# Antibody substitutions at the surface of an HPr family protein

The surface covered by the antibody is largely helical, with adjoining loops and a little strand, and it mixes nonpolar side chains with polar and charged ones. It belongs to an HPr family phosphocarrier protein from Eubacteriales, and the binder is an Fv of one heavy and one light variable domain.

Target sequence: MVTRRIRLETINDVKSFNTKAIHCPYELDLVSGRYKIDGKSIMGIFSLDLSQPIELHLYCEENDPVVKEFDEFAV

Starting Fv: VH: EVKLLESGPGLVAPSESLSITCTISGFSQTNPIVSWIRQPPGKGLEWLGVILRNNETSFNSLFKSRLSITRDNSKSQVFLEMDSLQTDDTAMYYCAKTVGERALQYWGQGTSVTVSS VL: EIVMTQSPKFMSTSIGDRVNITCKATQNVRKYLTWYQQKPGQSPQALIFLATNRNTGVPARFTGSGSGTDFTLTINNVKSEDLADYFCLQYFPLSQTFGSGTKLEIK

A model of the two together, with the target as the first chain:
Amino acid sequence: MVTRRIRLETINDVKSFNTKAIHCPYELDLVSGRYKIDGKSIMGIFSLDLSQPIELHLYCEENDPVVKEFDEFAV
Amino acid sequence: EVKLLESGPGLVAPSESLSITCTISGFSQTNPIVSWIRQPPGKGLEWLGVILRNNETSFNSLFKSRLSITRDNSKSQVFLEMDSLQTDDTAMYYCAKTVGERALQYWGQGTSVTVSS
Amino acid sequence: EIVMTQSPKFMSTSIGDRVNITCKATQNVRKYLTWYQQKPGQSPQALIFLATNRNTGVPARFTGSGSGTDFTLTINNVKSEDLADYFCLQYFPLSQTFGSGTKLEIK
Repeated sequence: MVTRRIRLETINDVKSFNTKAIHCPYELDLVSGRYKIDGKSIMGIFSLDLSQPIELHLYCEENDPVVKEFDEFAV
Repeated sequence: EVKLLESGPGLVAPSESLSITCTISGFSQTNPIVSWIRQPPGKGLEWLGVILRNNETSFNSLFKSRLSITRDNSKSQVFLEMDSLQTDDTAMYYCAKTVGERALQYWGQGTSVTVSS
Repeated sequence: EIVMTQSPKFMSTSIGDRVNITCKATQNVRKYLTWYQQKPGQSPQALIFLATNRNTGVPARFTGSGSGTDFTLTINNVKSEDLADYFCLQYFPLSQTFGSGTKLEIK
């Protein structure tokens, strides 16, 4: 499992992230405090407090090339 | 407990505007995700649009040019505005709250709107 | 635009029967489908979320199945209080779509 701190500020950031997430071959979660949601669910993403950085949990190996797809959201 | 209550005009003349207020209580989260849905008499449910936690909105493309959704968090209220009503806009109008991945989890009782001259 | 085709439009059944209601999506909506029950004169109530998960307080005789484009709500051992309209909702994108509804009557 790979973890990254990310920031999704606007509806376009969320749409861009969600597009990458739904095409990702692995499961992935977004975590904010005690809340954990499926990062492929756009409604789930909007249920989080997006005013703060959130944690991406990507269920793949550290060296998988898909990890770089999410670098643009990293903080 | 979470409660939603719609309040609207009841009767609207053709070509005029509709304004409905959704008052939400029984929760502590700010900026809830609220959708609007309508149901014409004897017919199915039509999704109209949503206001998201960041106050951005998304609308059903069939209604997009006529709809506006706004909120006043100080009053825990969400507002639906619809322009240029016609008789086929006669329906029960609902607001509903989404909770996480549970779409439209809590519904109001609905408010009836009749469009008639 | 994602269209949800729901069938049957109308069903008459007996107490104790098993009922299947289907929704078909024009595009892959993964598991982002919810089932609602609307009893006469009432607002809709959520039954099943994420295609298969029963909402709190929903009897075990209600089950949801399917993913992608084909979804089924099954009511086992139908009871008189199950007389209602049933709707699916896809919520994969922000723009959501209801199925056309199924009216269930009890003989």

All structures and outcomes here come from computation, and none reflects a measured affinity. Each design is built from, and compared with, the best one so far, called the template. Numbering is sequential along each chain rather than by an antibody scheme. Binder residues are marked heavy or light, and unmarked residues belong to the target.

## Light Arg30→Gly + Tyr32→Val

In CDR-L1, light Arg30 lies near the like charge of target Lys40. Light Tyr32 packs against Lys40 and Ser41 and hydrogen-bonds to Asp38 and the Ser41 backbone. With both substitutions included, the binder is predicted to fall far short of the template. No reliable pose emerges. Loss of the tyrosine's contacts is a plausible cause, but glycine may also loosen the loop.

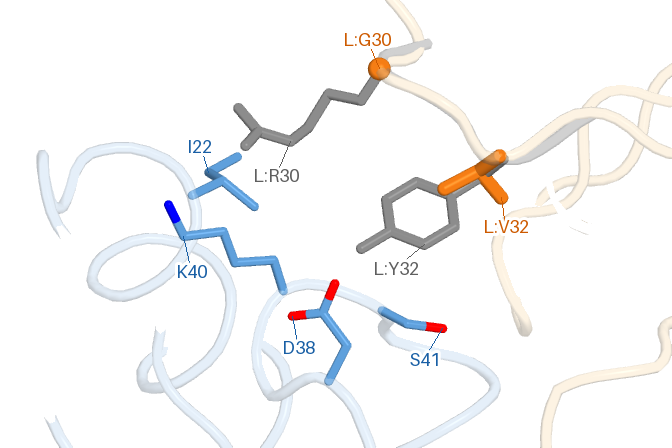
Light Arg30→Gly + Tyr32→Val laid onto the earlier pose, with old side chains gray, new ones orange, and target Ile22, Asp38, Lys40 and Ser41 blue. Each close-up shows one of several predicted models, with close polar atoms joined by dashes; a bond that most other predictions lack is treated as absent in the text.

## Heavy Leu52→Tyr

Heavy Leu52, in CDR-H2, rests against target Phe46. One would expect the tyrosine variant to bind far more weakly than the template. Its placement is uncertain, and the larger, hydroxyl-bearing ring may not fit a nonpolar space that suits leucine.

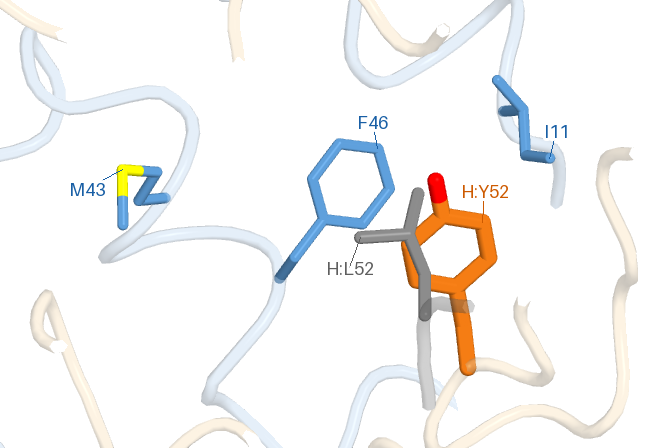
Heavy Leu52→Tyr beside target Ile11, Met43 and Phe46.

## Light Tyr32→Thr

This design changes only light Tyr32, the partner of Asp38, Lys40 and Ser41. In the threonine variant, predicted recognition is poorer than in the template. The complex cannot be modelled with confidence. Threonine keeps a hydroxyl, but is probably too short to place it where tyrosine does.

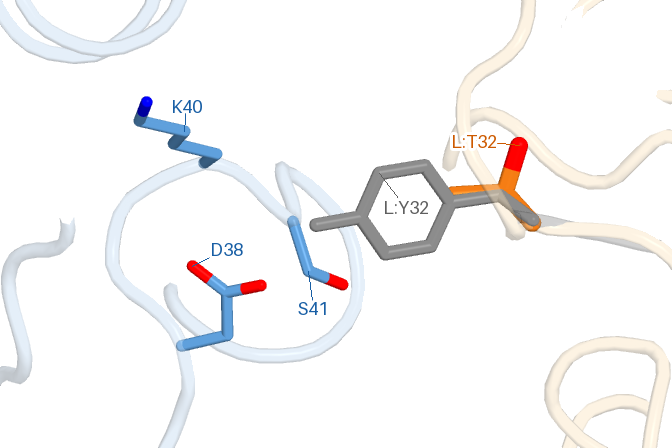
Light Tyr32→Thr laid onto the earlier pose, near target Asp38, Lys40 and Ser41.

## Light Arg30→Lys + Leu94→Val

Light Arg30 neighbours Lys40, while light Leu94, in CDR-L3, packs against Ile11, Ile42 and Phe46. Bearing these substitutions, the binder is predicted to bind much less strongly. No dependable pose is found. Lysine retains the positive charge and valine shortens a hydrophobic contact, but their effects cannot be separated.

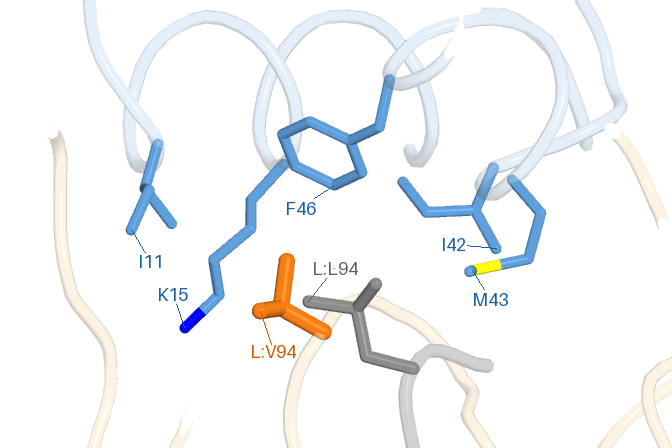
Light Leu94→Val among target Ile11, Lys15, Ile42, Met43 and Phe46.

## Heavy Arg53→Ile

Heavy Arg53, in CDR-H2, lies against Ser47 and hydrogen-bonds to the backbone of Ser47 and Leu48. Isoleucine here appears detrimental to predicted binding. The model settles on no clear arrangement, perhaps because a nonpolar side chain offers no hydrogen bonds to this stretch of backbone.

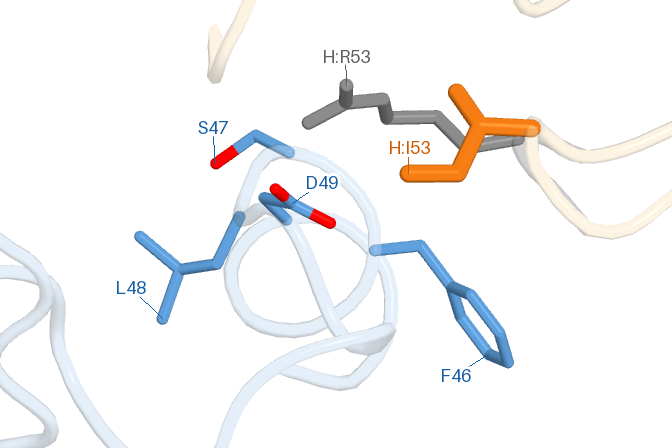
Heavy Arg53→Ile near target Phe46, Ser47, Leu48 and Asp49.

## Light Tyr32→Arg + Gln96→Leu

Light Tyr32 engages Asp38, Lys40 and Ser41, whereas light Gln96 only grazes Met43. As long as this pair is included, the binder is expected to underperform the template by a wide margin. Its pose is unresolved. Arginine could in principle pair with Asp38, but it also brings positive charge toward Lys40, and the leucine's contribution is unknown.

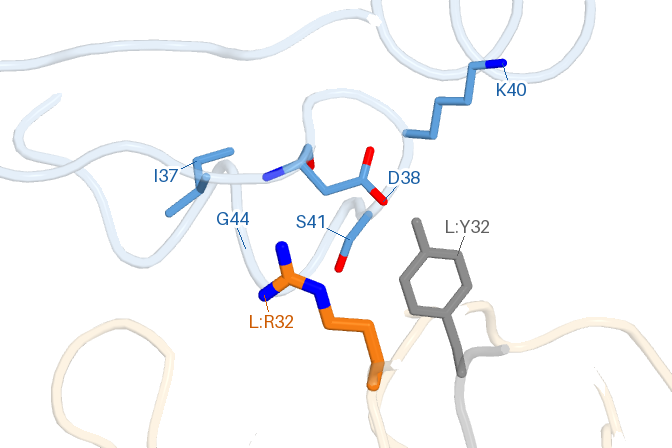
Light Tyr32→Arg near target Asp38, Lys40 and Ser41.

## Light Tyr91→Lys

Light Tyr91, in CDR-L3, makes only marginal contact with Met43. One would expect the lysine variant to bind much more weakly than the template. No trustworthy pose results. So slight a contact hardly explains the loss, although burying a charge beside methionine could be costly.

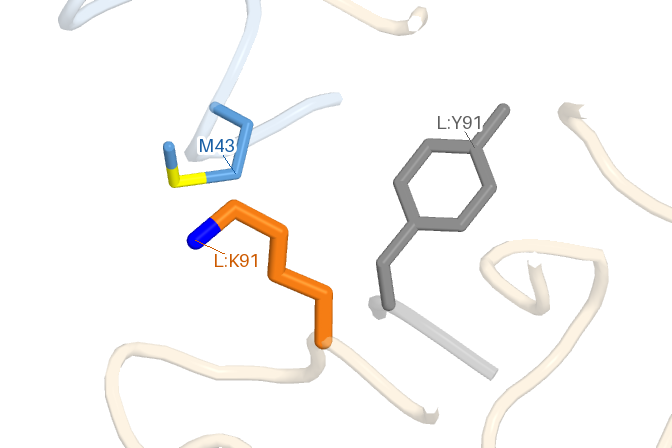
Light Tyr91→Lys beside target Met43.

## Light Tyr32→Lys

Lysine replaces the light Tyr32 ring that lies on Lys40 and Ser41 and bonds to Asp38. Predicted recognition in this variant is far poorer than in the template. The binding geometry is again uncertain. A possible salt bridge to Asp38 seems not to compensate for losing the ring and adding a charge near Lys40.

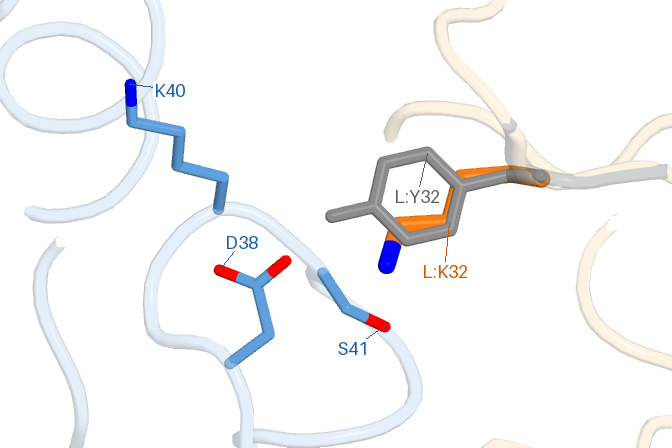
Light Tyr32→Lys laid onto the earlier pose, near target Asp38, Lys40 and Ser41.

## Light Pro93→Asp

Light Pro93, in CDR-L3, just brushes Ile42. Bearing aspartate here, the binder is predicted to bind much more strongly, and this design becomes the template.

The aspartate is just as peripheral, and the contacts change elsewhere. Heavy Asn54 gains a hydrogen bond to the Glu9 backbone, heavy Glu56 packs against Thr10 and light Tyr91 against Met43, while light Leu94 leaves Ile42. Removing proline's backbone constraint may let the Fv settle differently, since no direct contact explains the gain.

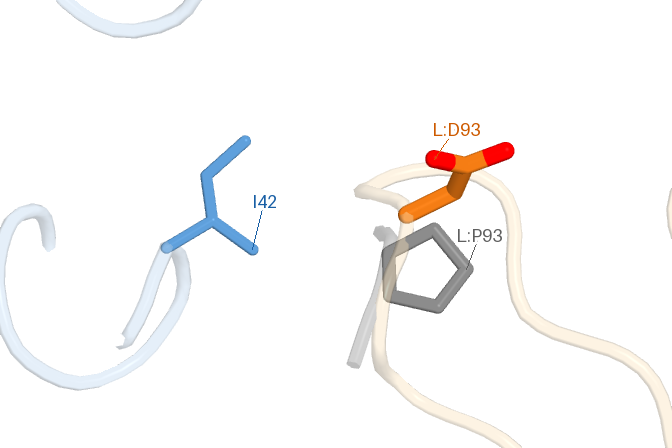
Light Pro93→Asp beside target Ile42.

## Light Arg30→Leu

Light Arg30 still holds its positive charge close to Lys40. Leucine appears beneficial to predicted binding, and it joins light Asp93 in the template. The new side chain touches Ile22 only lightly, so relief of repulsion is the likelier reason. Glycine also removed the charge, but that design lacked light Tyr32.

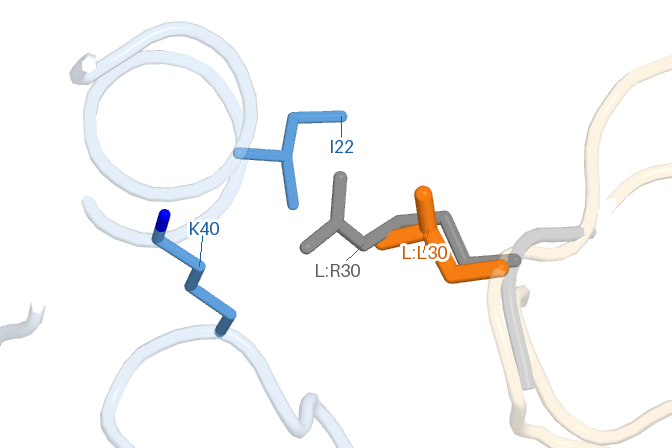
Light Arg30→Leu with target Ile22 and Lys40.

## Heavy Ile33→Leu

Heavy Ile33, in CDR-H1, packs against Met43 and Phe46. With leucine in its place, the binder is expected to underperform the template. Leucine keeps Phe46 but loses Met43, which heavy Thr98 now contacts. As the two residues are isomers, the difference probably lies in shape, with isoleucine's branching fitting better.

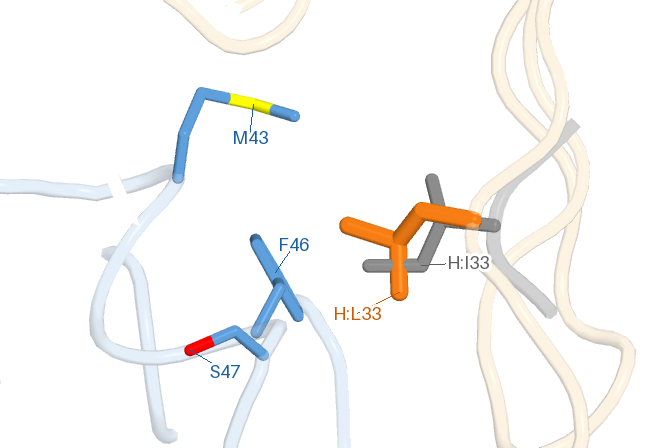
Heavy Ile33→Leu against target Met43, Phe46 and Ser47.

## Light Leu30→Asn + Tyr32→Phe

Light Leu30 skims Ile22, and light Tyr32 packs against Lys40 and Ser41 while bonding to the Ser41 backbone. One would expect this variant to bind far more weakly than the template.

Asparagine makes no stable contact, and phenylalanine keeps the packing but not the hydrogen bond. Heavy Asn54 also loses its bond to Glu9, and new packing of heavy Thr98 on Met43 and light Leu94 on Ile42 apparently fails to compensate. Either substitution could contribute.

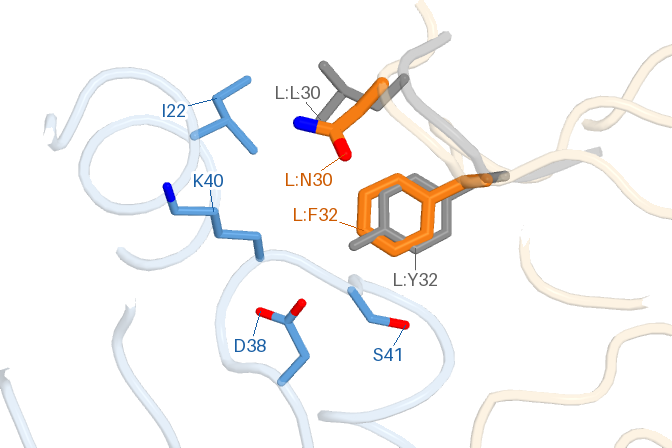
Light Leu30→Asn + Tyr32→Phe with target Ile22, Asp38, Lys40 and Ser41.

## Heavy Glu56→Leu

Heavy Glu56, in CDR-H2, packs against Thr10 and Ile11 and hydrogen-bonds to the Ile11 backbone. In the leucine variant, predicted recognition is much poorer than in the template.

Leucine retains only the packing on Ile11. Its neighbours suffer too: heavy Leu52 loses Ile11, and heavy Arg53 and heavy Asn54 lose their bonds to the Leu48 and Glu9 backbones. The carboxylate therefore seems to help position the whole loop.

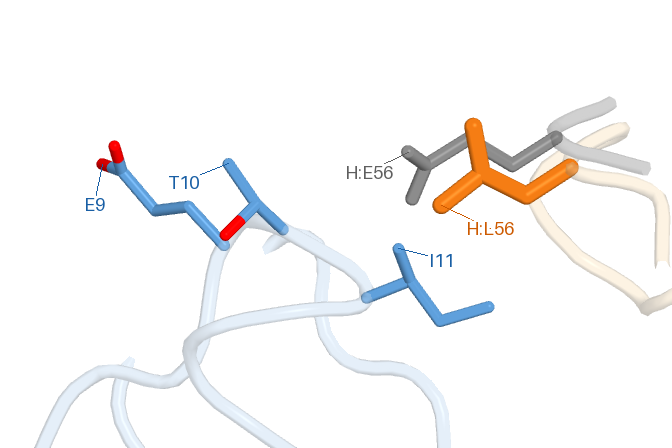
Heavy Glu56→Leu beside target Glu9, Thr10 and Ile11.

## Heavy Arg53→Asn + Thr98→Ile

Heavy Arg53 bonds to the Ser47 and Leu48 backbone, and heavy Thr98, in CDR-H3, scarcely reaches Met43. Bearing both substitutions, the binder is predicted to bind much less strongly.

Asparagine merely grazes Phe46 and Leu48. The new isoleucine and light Leu94 pack against Met43, but heavy Ile33 loses that contact and heavy Asn54 its bond to Glu9. Asparagine may be too short, though crowding around Met43 could also be responsible.

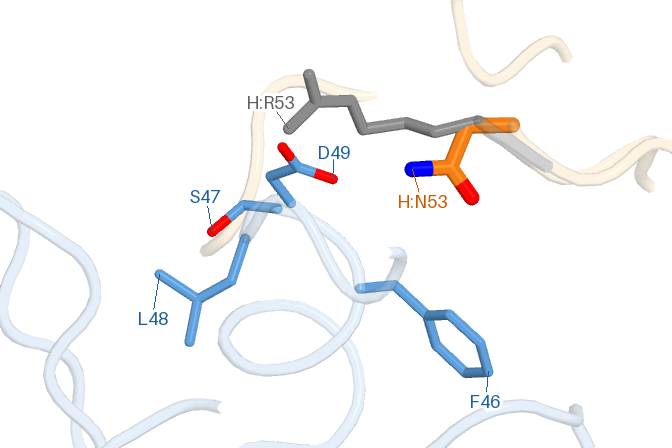
Heavy Arg53→Asn near target Phe46, Ser47, Leu48 and Asp49.

## Heavy Arg53→Gln + light Asp93→Asn

Here the backbone bonds of heavy Arg53 to Ser47 and Leu48 are at stake, along with the faint contact of light Asp93 with Ile42. The pair appears detrimental to predicted binding.

Glutamine bonds to the Phe46 and Leu48 backbone and packs against Phe46, while asparagine remains peripheral. Light Leu94 regains Ile42, and heavy Asn54 loses its bond to Glu9. Glutamine may reproduce arginine's geometry imperfectly, or the aspartate's charge may matter.

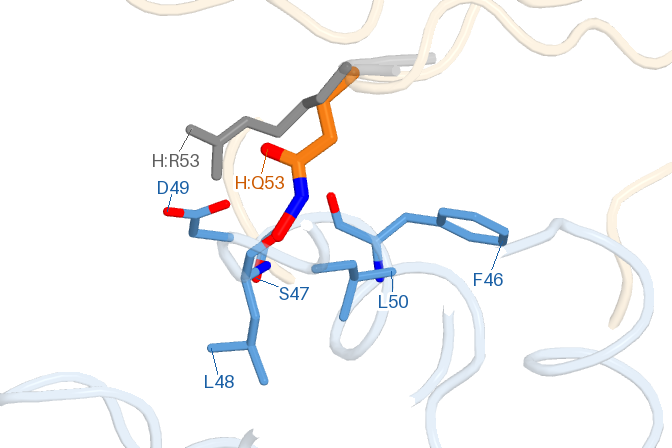
Heavy Arg53→Gln near target Phe46, Ser47, Leu48 and Asp49.

## Light Tyr32→Phe

This substitution removes only the hydroxyl of light Tyr32, which lies on Lys40 and Ser41 and bonds to the Ser41 backbone. With it included, the binder is expected to underperform the template.

The ring still packs, but its hydrogen bond is gone, suggesting that the hydroxyl matters in its own right. Again light Leu94 gains Ile42 and heavy Asn54 loses its bond to Glu9. The decline is smaller than with light Leu30→Asn added, which implies that the asparagine carried its own cost.

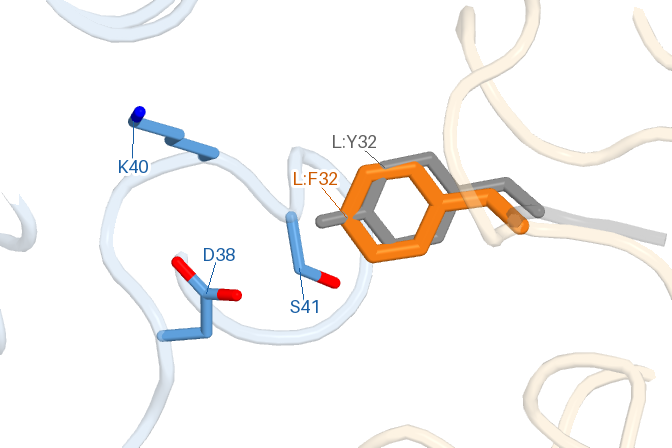
Light Tyr32→Phe near target Asp38, Lys40 and Ser41.

## Heavy Val34→Ile + light Tyr91→Ile

Heavy Val34, in CDR-H1, has no persistent target contact, and light Tyr91 packs against Met43. One would expect this variant to bind more tightly than the template, and both substitutions are carried forward.

Heavy Ile34 stays off the target, and light Ile91 keeps the Met43 contact. Light Leu94 gains Lys15, but heavy Ile33 loses Met43 and heavy Glu101 approaches the like charge of Asp38. These mixed changes do not clearly explain the gain, and neither substitution can be credited alone.

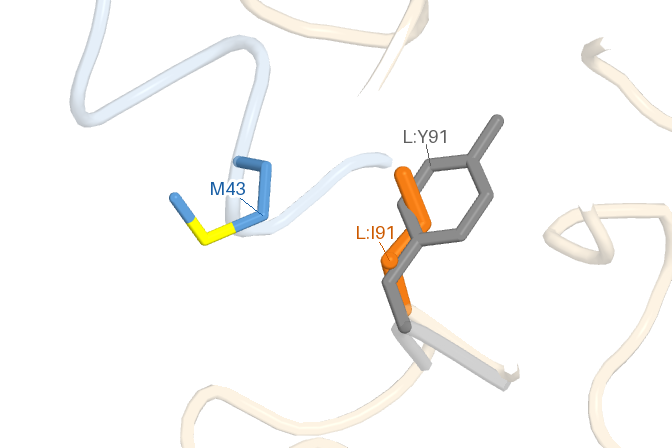
Light Tyr91→Ile beside target Met43.

## Light Leu94→Asn

Light Leu94 now packs against Ile11, Lys15 and Phe46. In the asparagine variant, predicted recognition is far poorer than in the template. Only the Phe46 contact survives. A polar amide is probably ill suited to this largely nonpolar patch, and, like valine earlier, may cover less of it.

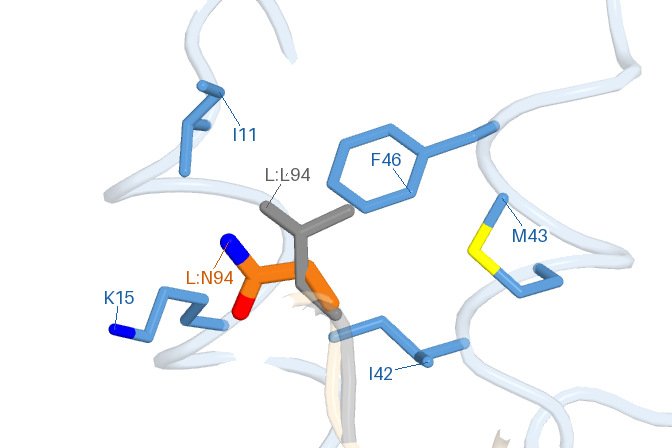
Light Leu94→Asn among target Ile11, Lys15, Ile42, Met43 and Phe46.

## The resulting design and what the target favors

The best design combines heavy Val34→Ile with light Arg30→Leu + Tyr91→Ile + Pro93→Asp. Its interface is modelled with confidence, and it is predicted to bind far better than the starting Fv.

Final Fv: VH: EVKLLESGPGLVAPSESLSITCTISGFSQTNPIISWIRQPPGKGLEWLGVILRNNETSFNSLFKSRLSITRDNSKSQVFLEMDSLQTDDTAMYYCAKTVGERALQYWGQGTSVTVSS VL: EIVMTQSPKFMSTSIGDRVNITCKATQNVLKYLTWYQQKPGQSPQALIFLATNRNTGVPARFTGSGSGTDFTLTINNVKSEDLADYFCLQIFDLSQTFGSGTKLEIK

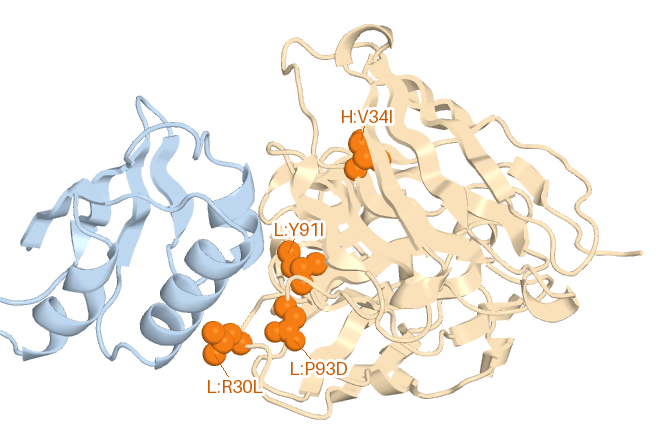
The final complex, with the target pale blue, the binder pale orange, and side chains that differ from the start as orange spheres.

The predictions favor well-fitted aliphatic side chains over the target's Ile11, Met43 and Phe46, supplied by heavy Ile33, heavy Leu52, light Ile91 and light Leu94. Around this core they favor hydrogen bonds to the target's backbone: heavy Arg53 to Ser47 and Leu48, heavy Glu56 to Ile11, and heavy Asn54 to Glu9. Light position 32 calls for tyrosine, with its ring on Lys40 and Ser41 and its hydroxyl available for bonding. The final model also has light Lys31 forming a salt bridge with Asp38, light Phe92 on Ile22 and heavy Glu101 bonding to Ser41, although no design tests these positions.

At the margins, the predictions prefer leucine to arginine at light position 30 and aspartate to proline at light position 93. They argue against positive charge near Lys40 or Met43, a bulky ring at heavy position 52, a polar residue at light position 94, and any exchange of backbone hydrogen bonds for nonpolar packing.